Q: The target is a ChrR-like cupin domain-containing protein from Pseudomonadota.

Target sequence: MDDHANTGDYATLTITKHERPGFIDPETIPWNPWVMEGTHFRLMDVDVRSGGFTLFLKVDPGTEAPPHGHIGGVQGVILEGGFGYDDDVGKKGDYIREEPAAIHKPDSPNGCVMFAITHGPIVGYNPDGTIAAVVDAKMMYDMAVEAGAADHIEAHWT

Starting minibinder sequence: MSLKEEIVEAAEKHDQELMIELYEKYAKLYKEKYEDPEEAVDALEEDLDEFLEELEKEDPDLAVRADIKANVLLFVFRFAAAQ

In silico complex, binder last:
Amino acid sequence: MDDHANTGDYATLTITKHERPGFIDPETIPWNPWVMEGTHFRLMDVDVRSGGFTLFLKVDPGTEAPPHGHIGGVQGVILEGGFGYDDDVGKKGDYIREEPAAIHKPDSPNGCVMFAITHGPIVGYNPDGTIAAVVDAKMMYDMAVEAGAADHIEAHWT
Amino acid sequence: MSLKEEIVEAAEKHDQELMIELYEKYAKLYKEKYEDPEEAVDALEEDLDEFLEELEKEDPDLAVRADIKANVLLFVFRFAAAQ
Repeated sequence: MDDHANTGDYATLTITKHERPGFIDPETIPWNPWVMEGTHFRLMDVDVRSGGFTLFLKVDPGTEAPPHGHIGGVQGVILEGGFGYDDDVGKKGDYIREEPAAIHKPDSPNGCVMFAITHGPIVGYNPDGTIAAVVDAKMMYDMAVEAGAADHIEAHWT
Repeated sequence: MSLKEEIVEAAEKHDQELMIELYEKYAKLYKEKYEDPEEAVDALEEDLDEFLEELEKEDPDLAVRADIKANVLLFVFRFAAAQ
């Protein structure tokens, strides 16, 4: 009898263990200075295929971001404080959605902390419309490595 | 040096200043070359798509990195064309 003749039963699923924990406590990572004064980050992950990255972001009160655009858009959650752009203001617990192609200049009068996934690079602009910076997964990873804050991130830049 | 060669160089290097100079150069060049901004965007996108398709056959990992740079270039160009 063929061992494959046991019809009518579900195949036994093999549950595999991950080689490392799937949970990271962001409080084990110090707040590192980000691309502008008044901002700090904790990098959680990078996407080598899209150029996007995942972080916790802290914005000091009164910080204004320069005009910038997201190639892939942004998803996230406000964890503390709030920020807004135009006449739309977010607060603790709110879901963040920033669509690609739009140029935004948010502000945060009272400061904020957020969790965010960028789905591609960020382009920041100077007031005269020239490019100030391009922030992508490689740049973020290199910053985290230099700060000694990337041991939890598996990135394969070949 | 052609656009395609410059995108590959940007993908192989991690020099932020050179990358920004490349993006601004090509945004200005295509804006000056085409009367219709939509035609300019279409031409740039077509050129990049053709290049990336061929690069993927030769070096898929470099093609991924070049695609990221190409998407930034297209984004920057669309913004510049709208000004």

A: Every structure and outcome here is predicted, and none comes from a measurement.

Q: Before I put K69S on the order sheet, does it hurt binding to the target?

A: No, it is predicted to be essentially neutral. K69, on the binder's fourth helix, forms a salt bridge with target D136, whereas the short serine makes no lasting contact. That charge pair appears to be dispensable. The starting design remains the parent sequence, the best so far and the basis for the next mutant.

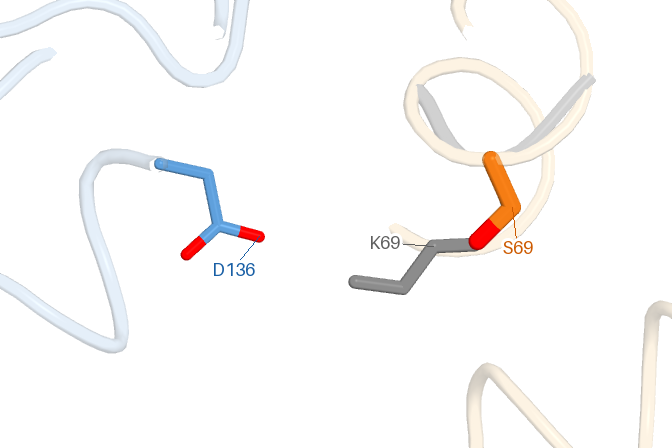
K69S is shown near target D136, with the old side chain in gray, the new one in orange and the target in blue. Each close-up shows one of several predicted models, with close polar atoms joined by dashes; only those that persist from model to model count as bonds in the text.

Q: Is V64E likely to make the binder stickier toward the target?

A: No, it is predicted to be less sticky. V64 on helix 4 rests against target R49. Glutamate might seem a natural partner for arginine, but the mutant cannot be placed reliably on the target. One possibility is that this spot needs nonpolar contact with the arginine's carbon chain. V64 stays.

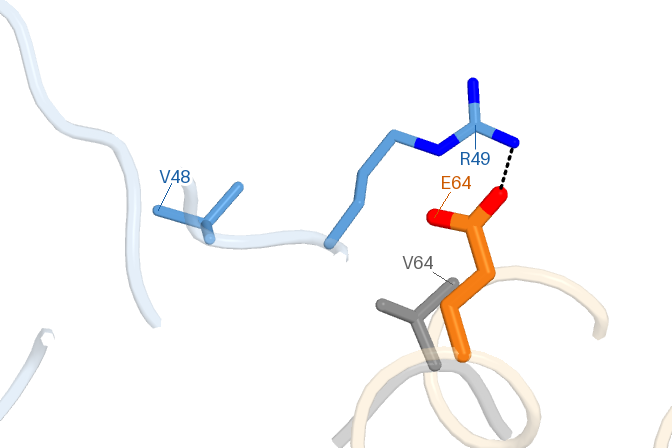
V64E is shown with target V48 and R49.

Q: Would R65E make the binder better?

A: Probably, yes; the prediction improves. On helix 4, arginine grazes target T158, while glutamate grazes target V48 and W157. Elsewhere, binder H14 gains packing against target W157. Since position 65 makes so little contact either way, the benefit may come from removing a long, positive side chain near the target's tail. R65E joins the parent sequence.

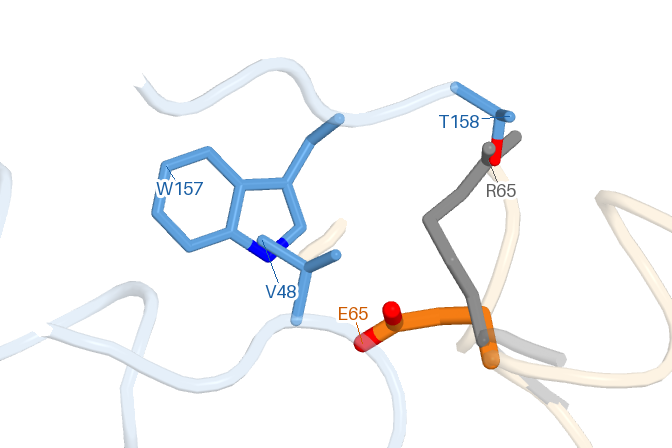
R65E is shown with target V48, W157 and T158.

Q: Rate V72Q: helps, hurts, or neutral?

A: It hurts, and the predicted loss is large. V72 on helix 4 sits against target I71, P121 and V134, all nonpolar. With glutamine, no trustworthy bound arrangement emerges, so its contacts are unknown. A longer, polar side chain probably suits this patch poorly, since burying an amide without hydrogen-bond partners is costly. The edit is dropped.

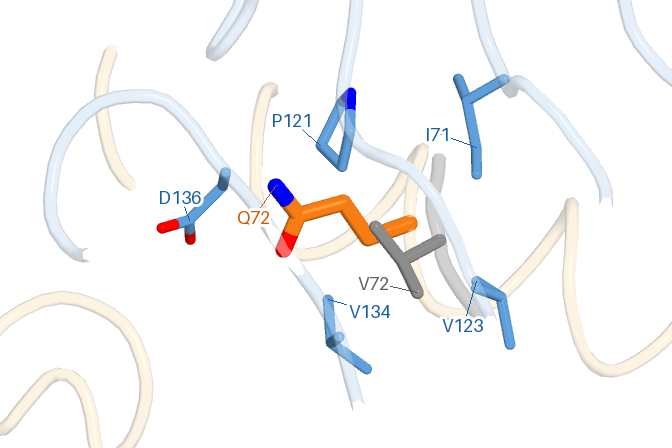
V72Q is overlaid on the earlier design's pose, with target I71, P121, V123, V134 and D136.

Q: What is the impact of L29E on binding strength?

A: Predicted binding strength is about the same. Position 29 lies on binder helix 2, where neither leucine nor glutamate keeps contact with the target, which may be why the new charge is tolerated. The parent sequence keeps L29.

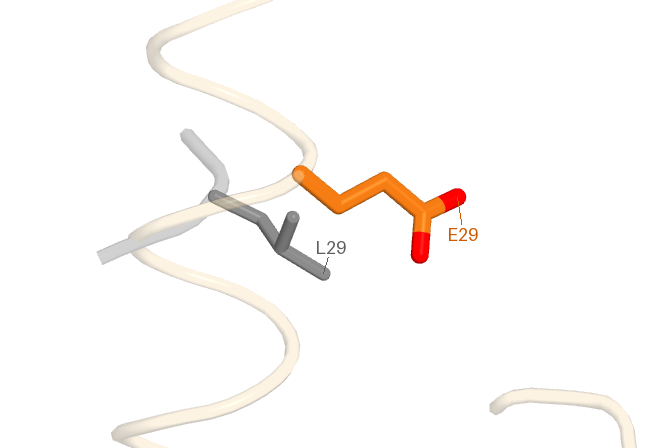
L29E is shown, with no target residue near enough to draw.

Q: Before I order Q16I+K69E, does it hurt binding?

A: Yes, predicted binding suffers badly. Q16 on helix 2 packs against target V134 and hydrogen-bonds to its backbone; isoleucine keeps the packing, but its side chain cannot make the bond. On helix 4, K69 by now only brushes target D136, and glutamate has no steady contact. Binder Y23 also loses target V134, and binder E24 loses both its packing and its backbone bond with target I131.

Helix 2 seems to lose its grip, though an acid near target D136 could also contribute, and the two effects cannot be separated. Neither edit is kept.

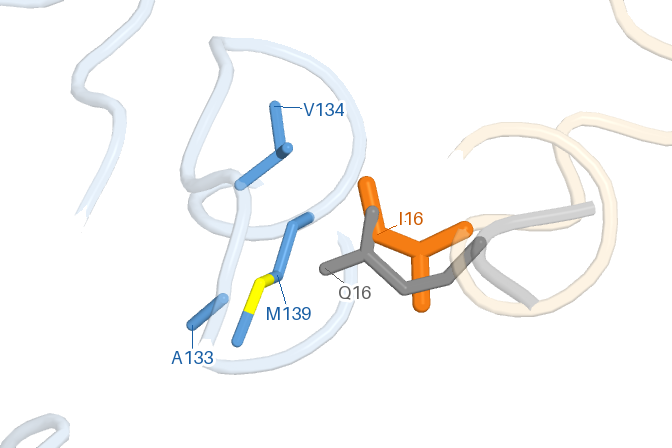
Q16I is shown with target A133, V134 and M139.

Q: Is H14Q+I68L likely to make the binder stickier?

A: No, it is expected to be less sticky. H14, in a binder loop, lies against target K138 and W157 and hydrogen-bonds to the backbone of target T158. Glutamine only skims the first two. I68 on helix 4 covers target R49, S50, G51 and P121, while leucine, the same size but branched differently, retains just S50 and G51. Either loss could explain the decline, and both edits are set aside.

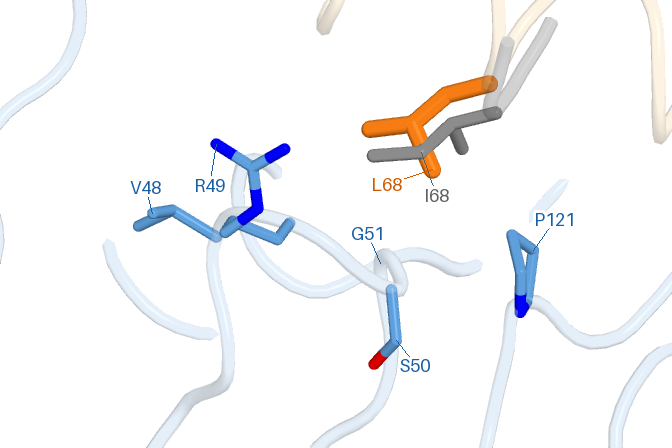
I68L is shown with target V48, R49, S50, G51 and P121.

Q: Would V64L make the binder better?

A: Probably not; the prediction looks unchanged. Leucine keeps this helix 4 contact with target R49 and reaches target V48 too. However, binder H14, D61 and I68 lose their packing against target W157, T158 and R49, respectively, so gains and losses may cancel. Tolerating leucine but not glutamate fits a preference for nonpolar side chains here. The parent sequence retains valine.

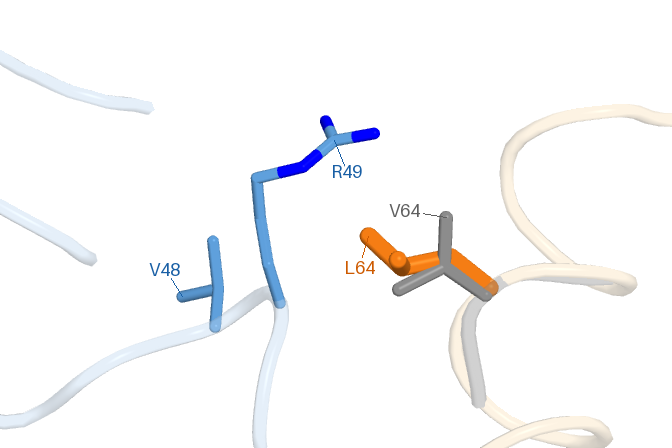
V64L is shown with target V48 and R49, with the old binder overlaid on the new pose.

Q: How would you rate K57E+F79V: helps, hurts, or neutral?

A: It helps, according to the prediction. Position 57 on helix 3 has no stable target contact as either lysine or glutamate. F79 on helix 4 leans on target I103 and Y125, and the smaller valine keeps only I103. These contacts do not explain the gain, and neither edit can be credited alone. Both enter the parent sequence.

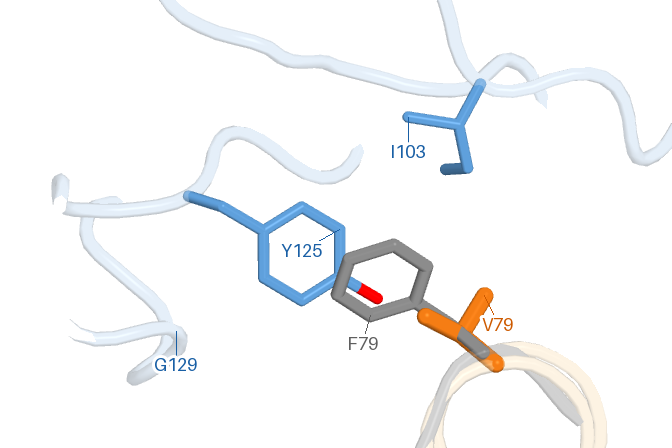
F79V is shown with target I103, Y125 and G129.

Q: Identify the impact of E24D+F75L on binding strength.

A: Computed binding strength falls sharply. E24 on helix 2 packs against target I131 and hydrogen-bonds to its backbone, but aspartate, one carbon shorter, hardly reaches it. F75 on helix 4 spreads its ring across target G69, I71, A101, I103, V123 and Y125, of which leucine holds only I71 and A101. Both edits keep the general chemistry while losing reach, which is the likely problem, though their shares are unknown. Neither is carried forward.

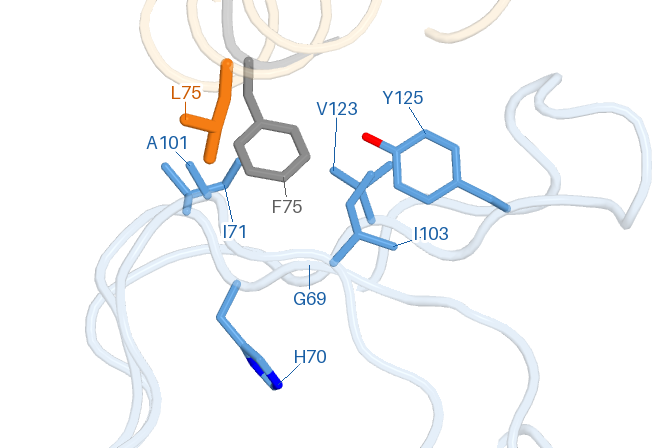
F75L is shown with target G69, H70, I71, A101, I103, V123 and Y125.

Q: Before M19S goes on the order sheet, does it hurt binding?

A: No, it is actually predicted to help. M19 on helix 2 lightly touches target D136, and serine makes no persistent contact. The other changes are indirect: binder H14 gains a hydrogen bond to the backbone of target T158, and binder I20 picks up target V134 as binder V72 lets go of it. Removing methionine's bulk may let the neighbors settle differently. M19S becomes part of the parent sequence.

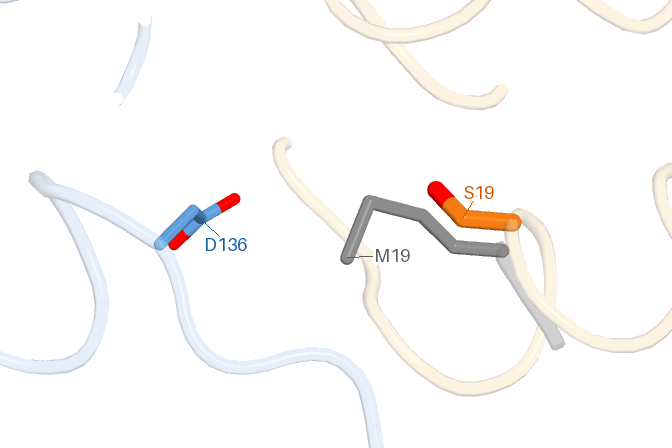
M19S is shown with target D136.

Q: Is L18M likely to make the binder stickier?

A: No, predicted binding is about unchanged. Although it adjoins position 19 on binder helix 2, neither leucine nor methionine engages the target steadily. Trading one nonpolar side chain for another seems to offer the interface nothing, and L18 stays.

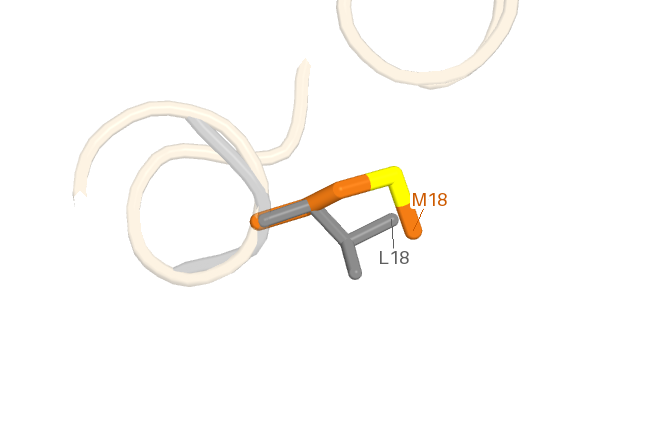
L18M is shown, with no target residue within drawing range.

Q: Would E24Q make the binder better?

A: Probably not; it looks much the same in the prediction. Glutamine at this helix 2 position preserves both the packing against target I131 and the hydrogen bond to its backbone. This suggests that length and a hydrogen-bonding tip matter more than negative charge, consistent with the contacts the shorter aspartate loses. The parent sequence keeps E24.

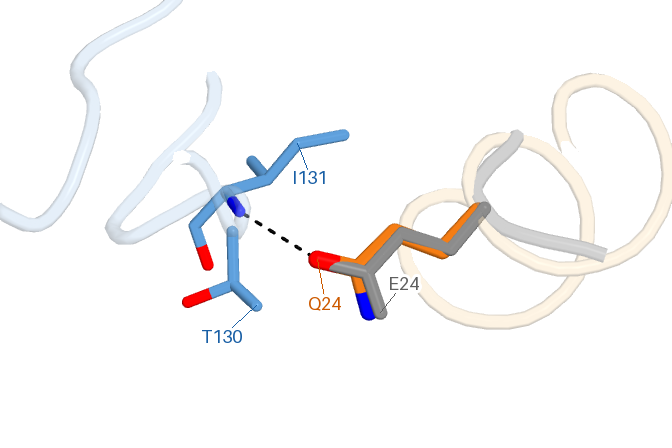
E24Q is shown with target T130 and I131.

Q: Does F75N help, hurt, or make no difference?

A: It hurts, by a wide predicted margin. Of the broad target pocket around the phenylalanine, asparagine contacts only I71, and binder V72, a turn away on helix 4, loses its own contact with that target residue. This edit isolates position 75, and it suggests that a small polar group cannot replace a large ring on this mostly hydrophobic surface. F75 stays.

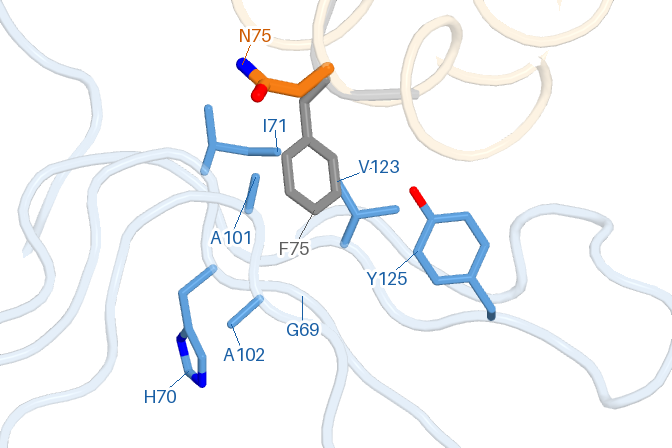
F75N is shown with target G69, H70, I71, A101, A102, V123 and Y125.

Q: What does H14N+F75Y do to binding strength?

A: Modelled binding strength decreases. In the binder loop, asparagine gives up histidine's contacts with target W157 and the T158 backbone, and only grazes target K138. On helix 4, tyrosine keeps most of phenylalanine's partners but loses target I103. Target V134 also passes from binder I20 to V72, and binder I68 loses target P121. The shorter loop residue, the added hydroxyl or both could be responsible. The parent sequence takes neither edit.

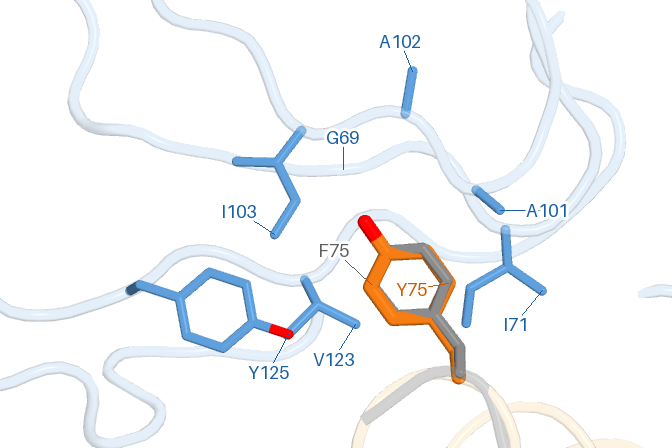
F75Y is shown with target G69, I71, A101, A102, I103, V123 and Y125.

Q: Before I order N71G, tell me: does it hurt binding?

A: Yes, binding is expected to suffer. Binder position 71 makes only glancing contact with target I71 before and after, so direct contact explains little. Binder H14 loses its bond to the target T158 backbone, and target V134 again shifts from binder I20 to V72. Glycine tends to destabilize helices, so it may loosen helix 4, which carries much of the interface. The edit is dropped.

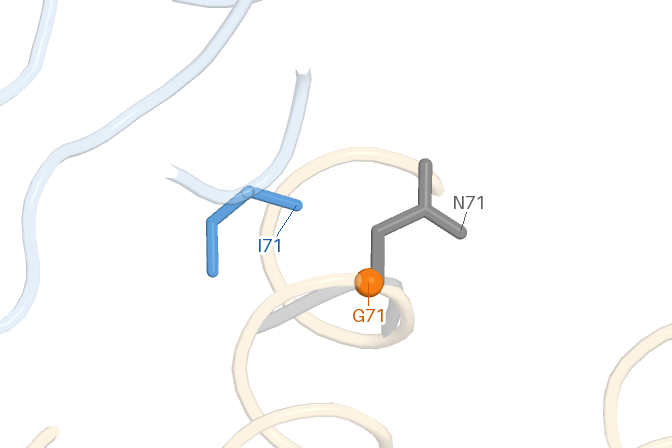
Binder edit N71G is shown with target I71.

Q: Is I7V+L29E likely to make the binder stickier?

A: No, it is predicted to be about as sticky as before. Position 7 on helix 1 and position 29 on helix 2 lack sustained target contact with either the old or the new side chains. The result agrees with L29E alone, and the parent sequence is unchanged.

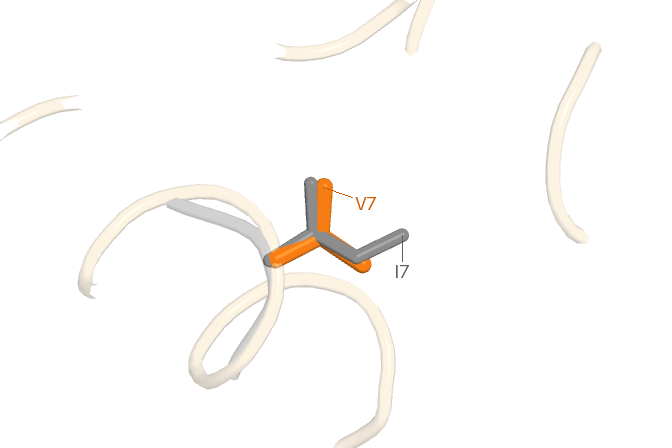
I7V is shown, with no target residue close enough to appear.

Q: Would E65L make the binder better?

A: Probably not; the prediction stays about level. E65 on helix 4 now sits near target D136, another negative charge. Leucine removes that pairing and lightly touches target W157 and T158, with no clear benefit. The earlier gain from R65E therefore seems to owe more to losing arginine than to adding an acid. E65 stays.

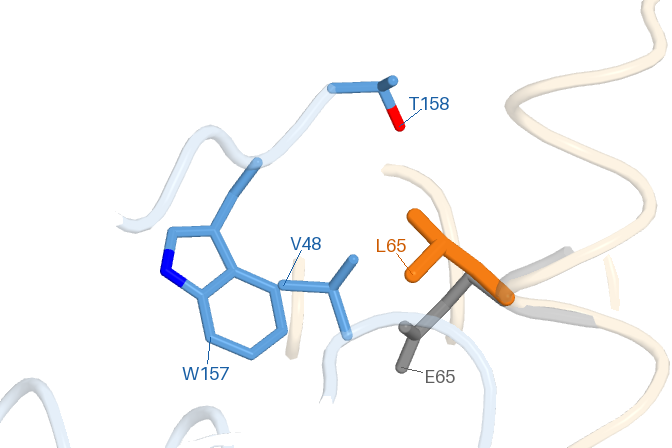
E65L is shown with target V48, W157 and T158.

Q: Which design comes out best overall?

A: The one carrying M19S+K57E+R65E+F79V. It is predicted to be far better than the start, and its interface is modelled with confidence.

Final sequence: MSLKEEIVEAAEKHDQELSIELYEKYAKLYKEKYEDPEEAVDALEEDLDEFLEELEEEDPDLAVEADIKANVLLFVFRVAAAQ

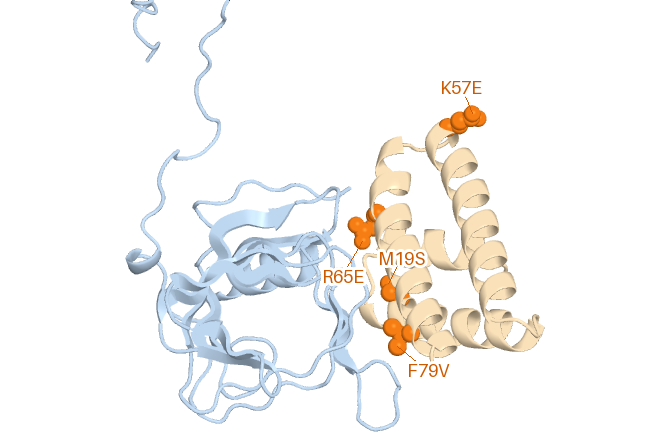
The whole final complex is shown with the target in pale blue, the binder in pale orange and the side chains that differ from the start as orange spheres.

Q: What does this target want from a binder?

A: The predictions favor a nonpolar face on binder helix 4. Phenylalanine at 75 fills the pocket around target I71, I103, V123 and Y125, and valine at 72 meets target I71 and P121. Isoleucine at 68 lies along target R49 to G51, while valine or leucine serves at 64. Valines at 76 and 79 extend the face to target I131 and I103.

They also favor hydrogen bonds to the target's backbone: from binder Q16 to V134, from glutamate or glutamine at binder position 24 to I131, and from binder H14 to T158. Binder I20 and Y23 add hydrophobic packing over target I131 and V134. The evidence for needing H14, Q16 and I68 is less direct, since each changes only alongside another edit.

At the binder's rim, the predictions prefer a small serine to methionine at 19 and glutamate or leucine to arginine at 65, and they do not require a salt bridge from 69. They argue against an acid at 64, polar amides at 72 or 75, glycine at 71 and, more tentatively, shorter side chains at 14 and 24 that cannot reach the target's backbone.